The target is a DUF2249 domain-containing protein from a Dehalococcoidia bacterium: MTDAREVDLRGIDLSQLVAHAQLVIDAATAGEHLLVLADHQVVLTYLVPTAATNGLRCRFGPPDGGVWRVELSPRQKPASAEPDAGKE

The starting binder is a nanobody of 124 residues: QVKLEESGGGSVQTGGSLRLTCAASGRTSTIHIMGWFRQAPGKEREFVSGIDRYLIPTGYADSVKGRFTISRDNAKNTVDLQMNSLKPEDTAIYYCAADLSREVSLEPEDWDYWGQGTQVTVSS

A model of the two together, with the target as the first chain:
Amino acid sequence: MTDAREVDLRGIDLSQLVAHAQLVIDAATAGEHLLVLADHQVVLTYLVPTAATNGLRCRFGPPDGGVWRVELSPRQKPASAEPDAGKE
Amino acid sequence: QVKLEESGGGSVQTGGSLRLTCAASGRTSTIHIMGWFRQAPGKEREFVSGIDRYLIPTGYADSVKGRFTISRDNAKNTVDLQMNSLKPEDTAIYYCAADLSREVSLEPEDWDYWGQGTQVTVSS
Repeated sequence: MTDAREVDLRGIDLSQLVAHAQLVIDAATAGEHLLVLADHQVVLTYLVPTAATNGLRCRFGPPDGGVWRVELSPRQKPASAEPDAGKE
Repeated sequence: QVKLEESGGGSVQTGGSLRLTCAASGRTSTIHIMGWFRQAPGKEREFVSGIDRYLIPTGYADSVKGRFTISRDNAKNTVDLQMNSLKPEDTAIYYCAADLSREVSLEPEDWDYWGQGTQVTVSS
């Protein structure tokens, strides 16, 4: 369950960015944990805000070798009840 | 410790512009995302815009897209919000916020540091 499925969006036709991003967003919303690879900043500029608006956890760091790695997953509730404590 | 200080608030007429600046001090190297929230009277604090250390915008609220632009200067440790075409609905206290994690969130409770807020008032 904690293993992320890799989704490679490097080299995609940017005219199809929205379609690719929607498939990724749908999978994460359905409960999948995804690691998205991208080699163009515009992919992040679309994907990151879109994931956040859809209530997903979205985490990314600096590019490494020109590749951005974006982690997407459902926003989890802590396993214990009353989940508002312990952020960060 | 991180300290955030907002400036640039004030009163303008509908259609006017304001530029807000947030200056971060202290352990600023630990900040990954900086952003702005706002709170109108009687409403909950809502996300306005954010930007990460690598200058990727993390989002804009739908109500401000096309009118507000966020920018960040890592050398000065500042984030600016350029607000154009202001409407009465933009009247609120605007808060600068900092998130030390790389996790993008629109929820106020996920942000670690906050400024004291600056009032923006947009008249008829």

The site combines a helical surface of the target (Q41, L44, T45, V48, P49, A52) with strand residues R57, C58, R59 and W68 and loop residues F60, G61, P62 and R75. Residues are numbered sequentially along each chain, not by an antibody scheme. Every structure and every effect on binding here comes from computation, not from a laboratory test.

Each variant is made from, and compared with, the best design so far, called the baseline. The first baseline is the starting nanobody, which cannot be placed reliably on the target, so its contacts are unknown.

What do P57->R in the binder's CDR2 loop and R102->P in its CDR3 loop do to the interaction? They are predicted to loosen it, and both are dropped. No dependable binding mode emerges. Removing one proline and adding another could reshape both loops, but neither mutation can be blamed alone.

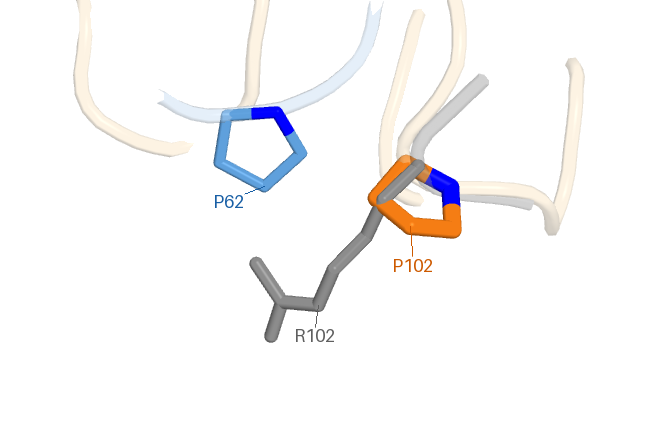
R102->P near target P62, with the old binder overlaid on the new pose, the old side chain in gray, the new one in orange and the target in blue. Here and below, any dashes link polar atoms that lie close in one sampled model; the description keeps to bonds found in a majority of the models.

Do D99->E and S101->A, both in CDR3, reduce how well the binder holds on? No, the modelled hold is about the same, and the baseline stays. Lengthening an acid and removing a hydroxyl are modest changes, and the placement remains uncertain.

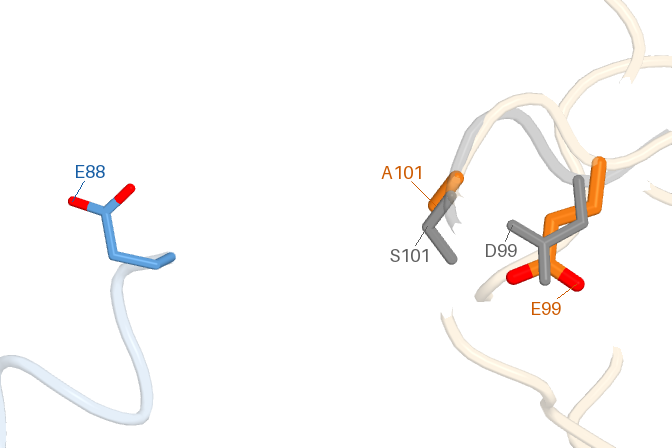
D99->E and S101->A, with target E88.

Is Y54->R in CDR2 worth synthesizing if the goal is tighter binding? No, it is predicted to bind worse. An aromatic ring gives way to a flexible, positive side chain, but there are no trustworthy contacts to explain the loss.

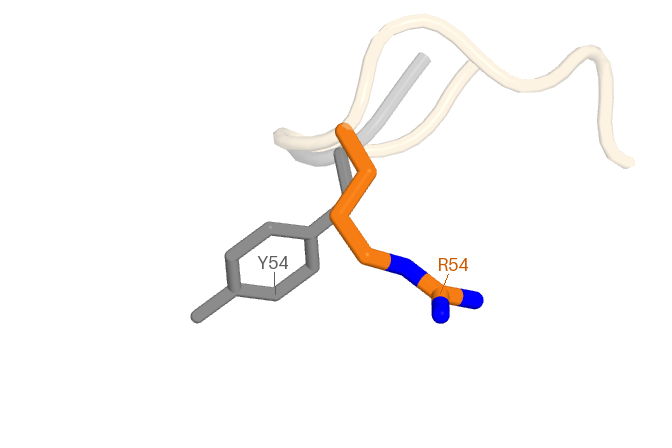
Y54->R, with the old binder overlaid on the new pose and no target residue near enough to draw.

Would D52->L, which replaces a CDR2 acid with a hydrophobic side chain, make binding weaker or stronger? Probably neither: the predictions are roughly equal, and the mutation is not kept. The binder can now be placed, with its L52 against target F60, yet that contact brings no clear advantage.

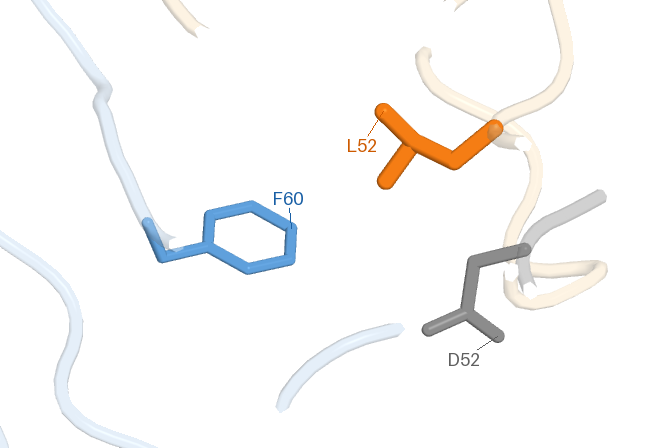
D52->L beside target F60.

Is the effect of L106->S in CDR3 on affinity positive, negative or null? Negative, as computed. Serine offers much less hydrophobic surface than leucine, which may matter, although neither version settles into a position that would show this.

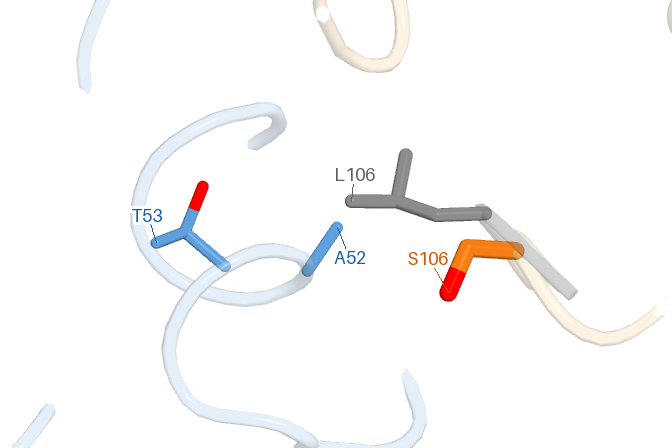
L106->S, with target A52 and T53.

What happens to the interaction with I56->W in CDR2 and R102->N in CDR3? It loosens in the prediction. One mutation adds a bulky ring and the other removes a positive charge. Their effects cannot be separated, and the binding geometry is still unresolved.

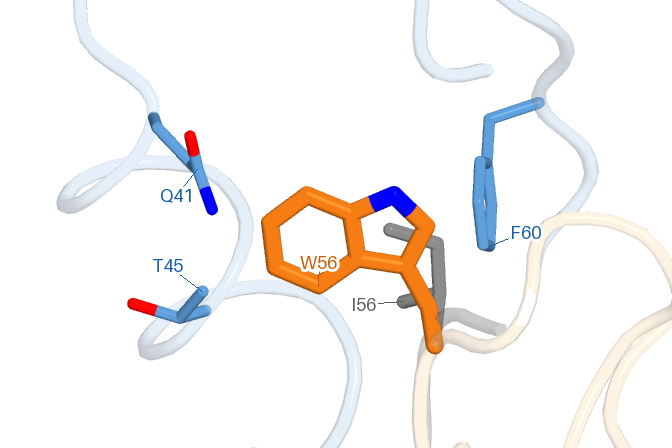
I56->W near target Q41, T45 and F60, with the old binder overlaid on the new pose.

Do E103->L and D112->K, which remove two acids from CDR3, weaken the binder's hold? Yes, the predicted hold is reduced. A more positive loop might suit this arginine-bearing site poorly, but that is an inference from charge, with no reliable structure behind it.

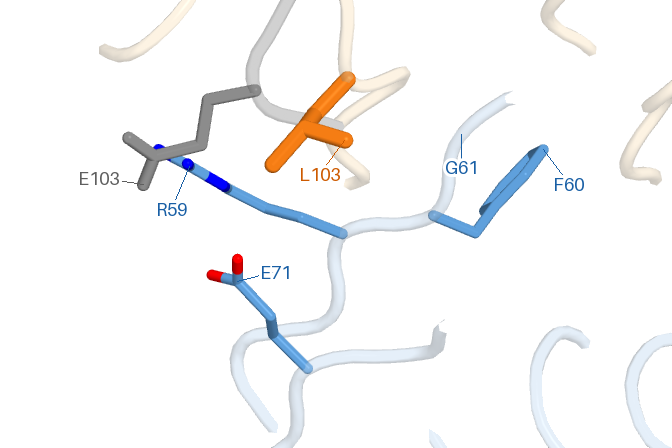
E103->L near target R59, F60, G61 and E71, with the old binder superimposed on the new pose.

Would G59->R in the binder's CDR2 be worth making for tighter binding? No, it is expected to bind worse. Arginine brings bulk and charge where there was no side chain, but the complex is too uncertain to reveal a cause.

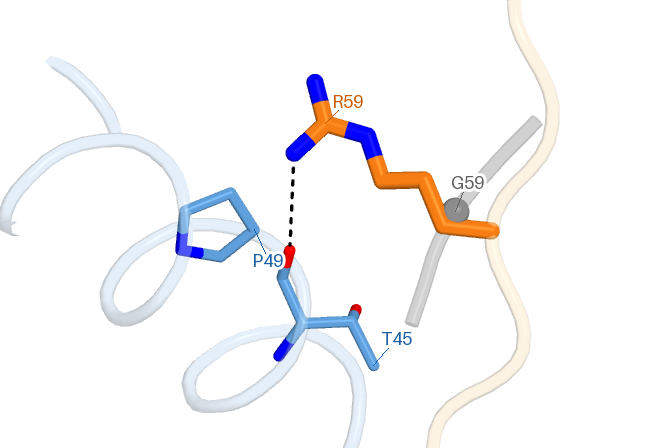
G59->R near target T45 and P49, with the old binder superimposed on the new pose.

Would G59->T, a smaller and neutral replacement at the same position, bind more weakly or more strongly than the baseline? More weakly, by prediction, again without a clear placement. Since both arginine and threonine do worse, the loop may need glycine's small size or backbone freedom.

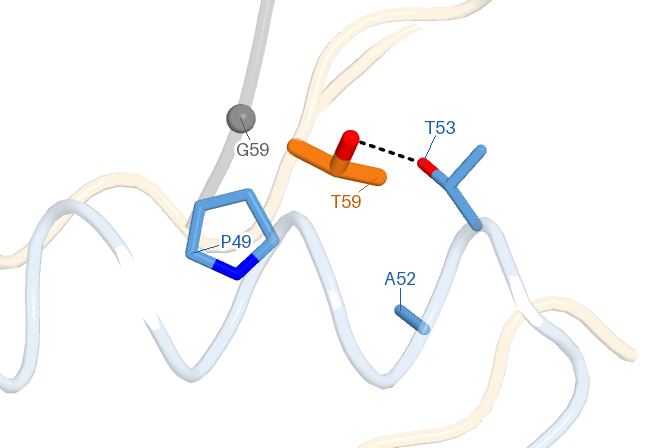
G59->T, with target P49, A52 and T53.

Is the effect of D52->T in the binder's CDR2 positive, negative or null? Positive, with a large predicted gain, and this variant becomes the baseline. The binder takes up a defined position, with its T52 resting on target F60.

Leucine also removes the charge and reaches F60, without the same benefit, so those features are not enough. Threonine's compact, branched shape or its hydroxyl may help the loop fit.

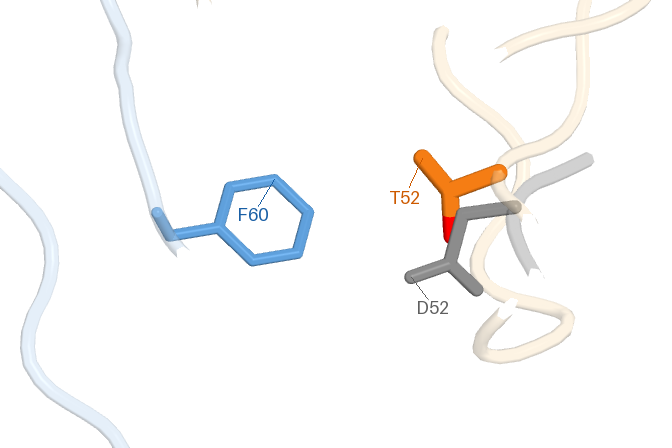
D52->T beside target F60.

What do T58->I and R102->L do to the interaction, given that binder T58 only grazes target V48, P49 and A52, while binder R102 lies along target R59, F60 and G61 and shares a backbone hydrogen bond with F60? They are predicted to tighten it, and both join the baseline.

Binder I58 now packs against target V48. L102 keeps arginine's packing and backbone bond without placing a positive charge beside target R59. Better hydrophobic contact and less repulsion could each contribute, and the gain comes even though binder E103 loses its salt bridge to target R75.

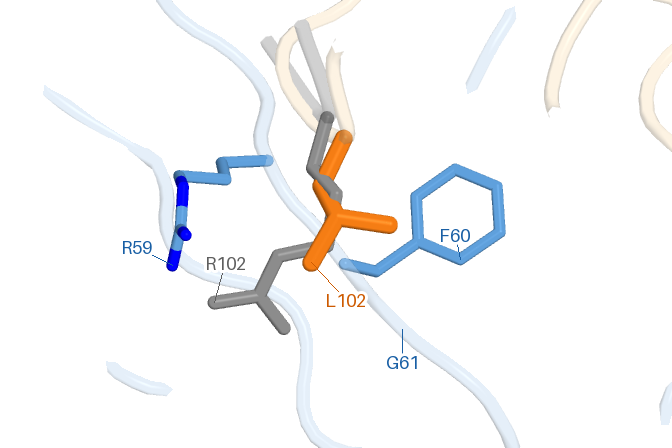
R102->L, with target R59, F60 and G61.

Does T52->W, at the binder position that rests on target F60, reduce the hold? Yes, the predicted hold drops sharply, and the binder no longer has a reliable placement. Tryptophan is probably too large for a space that accepts threonine or leucine.

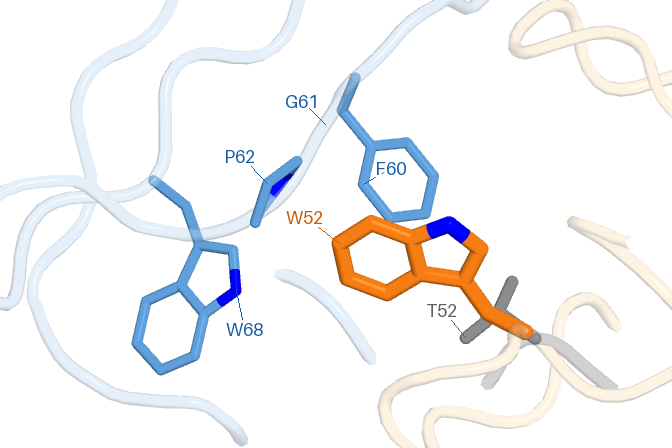
T52->W, with target F60, G61, P62 and W68.

Is a variant with Y54->I and L55->Q worth synthesizing, when binder Y54 lies against target F60, G61, P62 and W68 and hydrogen bonds to the backbone of Q41, a residue that binder L55 merely brushes? No, it is predicted to bind far worse. The defined binding mode disappears. Losing tyrosine's broad contact is the likelier cause, although the glutamine may contribute.

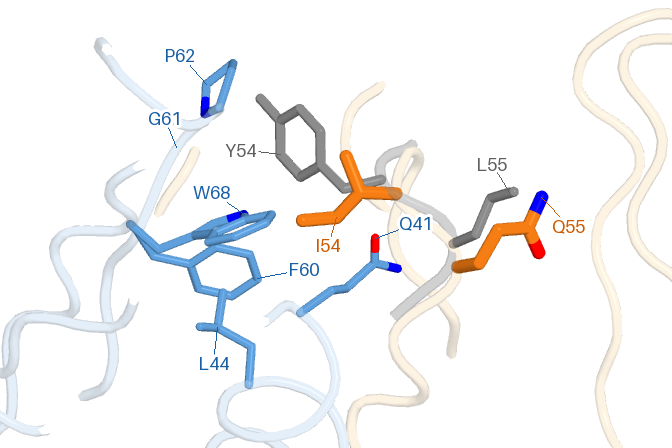
Y54->I and L55->Q, with target Q41, L44, F60, G61, P62 and W68.

Would I56->T weaken or strengthen binding, where the binder's isoleucine sits among target Q41, L44, V48, F60 and W68? It weakens predicted binding greatly. Threonine still meets Q41, L44 and W68 but loses V48 and F60. The binder also shifts, and its L102 comes away from target F60. This largely hydrophobic patch seems poorly filled by a shorter, polar side chain.

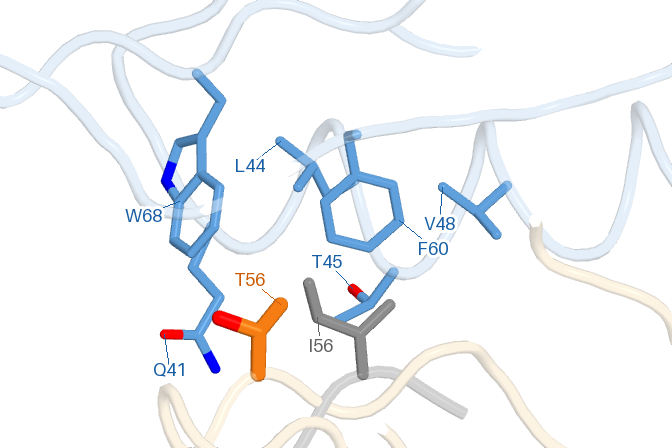
I56->T among target Q41, L44, T45, V48, F60 and W68.

Is D110->E, at a CDR3 position that only skims target K87, positive, negative or null for affinity? About null in the prediction, so the baseline keeps D110. The glutamate just reaches target R75, suggesting a peripheral position. Binder Y54 loses its hydrogen bond to target Q41 and binder L102 its packing with target F60, and the contacts do not explain why this costs so little.

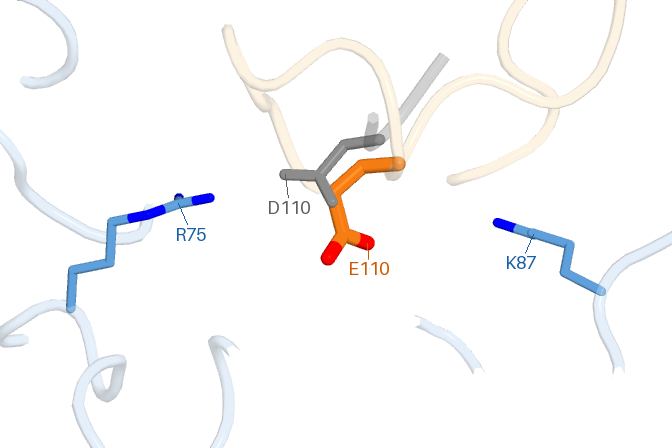
D110->E, with target R75 and K87.

What does D99->L do to the interaction, when this CDR3 aspartate makes only glancing contact with target K87? It tightens the modelled interaction and is carried forward. L99 has no steady contact with the target, but the salt bridge from binder E103 to target R75 returns.

The benefit may be indirect, through the way CDR3 sits. The earlier variant containing D99->E kept the charge and changed little, which fits this reading but does not establish it.

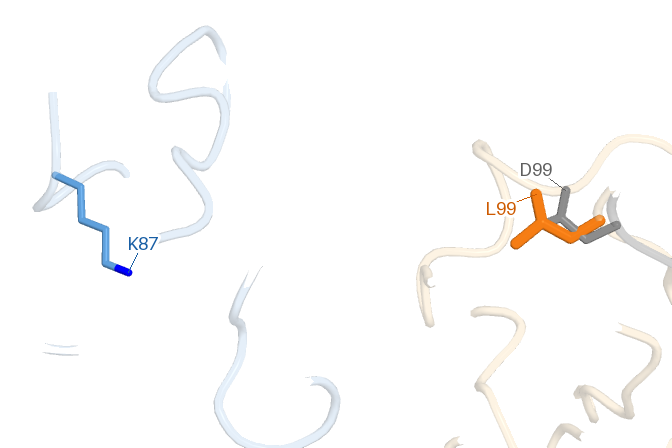
D99->L, with target K87.

Do Y54->F and L102->G reduce the hold, given that binder Y54 bonds to target Q41 and covers F60, G61, P62 and W68, while binder L102 runs along target R59 to G61 with a backbone bond to F60? Yes, the predicted hold is much reduced.

F54 keeps the ring's packing but, lacking the hydroxyl, loses the bond to Q41. G102 only brushes target C58 and R59, and its backbone bond is gone. Binder E103 loses its bridge to target R75, although binder T52 regains contact with F60. Glycine's flexibility and missing side chain plausibly unsettle CDR3, but neither mutation is tested alone.

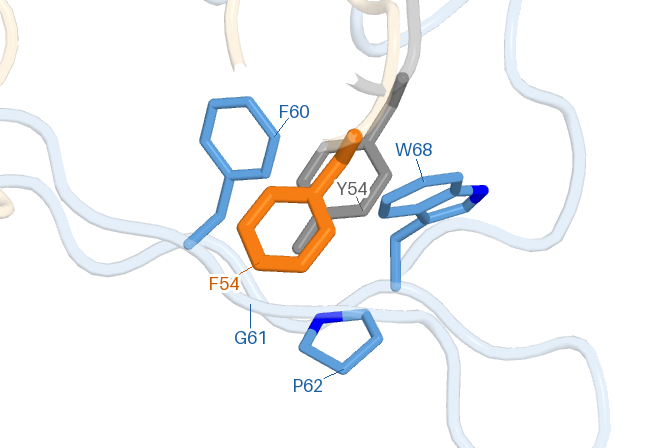
Y54->F, with target F60, G61, P62 and W68.

Is it worth making I58->F with L102->W, enlarging the binder residues that lie on target V48 and on target R59 to G61, respectively? No, predicted binding is far worse, and no reliable placement remains. One or both rings may be too bulky for surfaces that accommodate isoleucine and leucine.

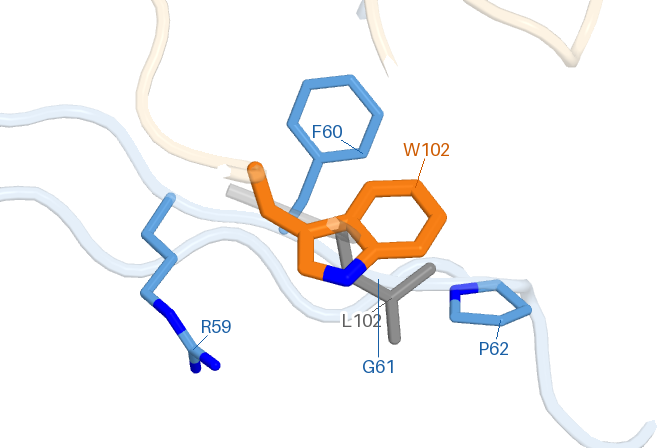
L102->W, with target R59, F60, G61 and P62.

The best design carries D52->T, T58->I, D99->L and R102->L. It is predicted to bind far better than the starting nanobody, with moderate confidence in the modelled interface.

Its sequence is: QVKLEESGGGSVQTGGSLRLTCAASGRTSTIHIMGWFRQAPGKEREFVSGITRYLIPIGYADSVKGRFTISRDNAKNTVDLQMNSLKPEDTAIYYCAALLSLEVSLEPEDWDYWGQGTQVTVSS

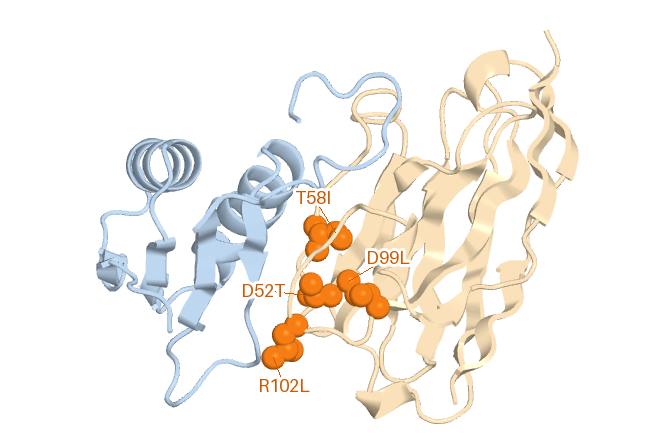
The whole final complex, with the target in pale blue, the binder in pale orange and the side chains that differ from the start as orange spheres.

What, then, does this target want from a binder? The predictions favor a CDR2 that fits closely over the hydrophobic surface around target F60. Binder Y54 lays its ring against target F60, G61, P62 and W68 and hydrogen bonds to Q41. Binder I56 fills the patch formed by target Q41, L44, T45, V48, F60 and W68, while binder I58 adds packing on V48. At binder position 52, threonine is the only replacement tried that helps, although its own contact with F60 does not persist in the best design.

In CDR3, the predictions favor an uncharged, medium-sized residue such as leucine at 102, beside target R59, though that position only ever changes alongside another. Binder L102 and V104 pair their backbones with target F60 and C58, and V104 also hydrogen bonds to target R75. The binder's acidic E103 forms salt bridges with target R57 and R75, and its hydrophobic L106 rests on target A52. Leucine at binder position 99 appears to help indirectly.

The predictions disfavor tryptophan at binder position 52, arginine at 54, small polar residues at 56 or 106, and arginine or threonine in place of G59. Paired mutations also caution against losing the tyrosine at 54 or the acid at 103, putting glycine or proline at 102, and crowding 56, 58 or 102 with aromatic rings.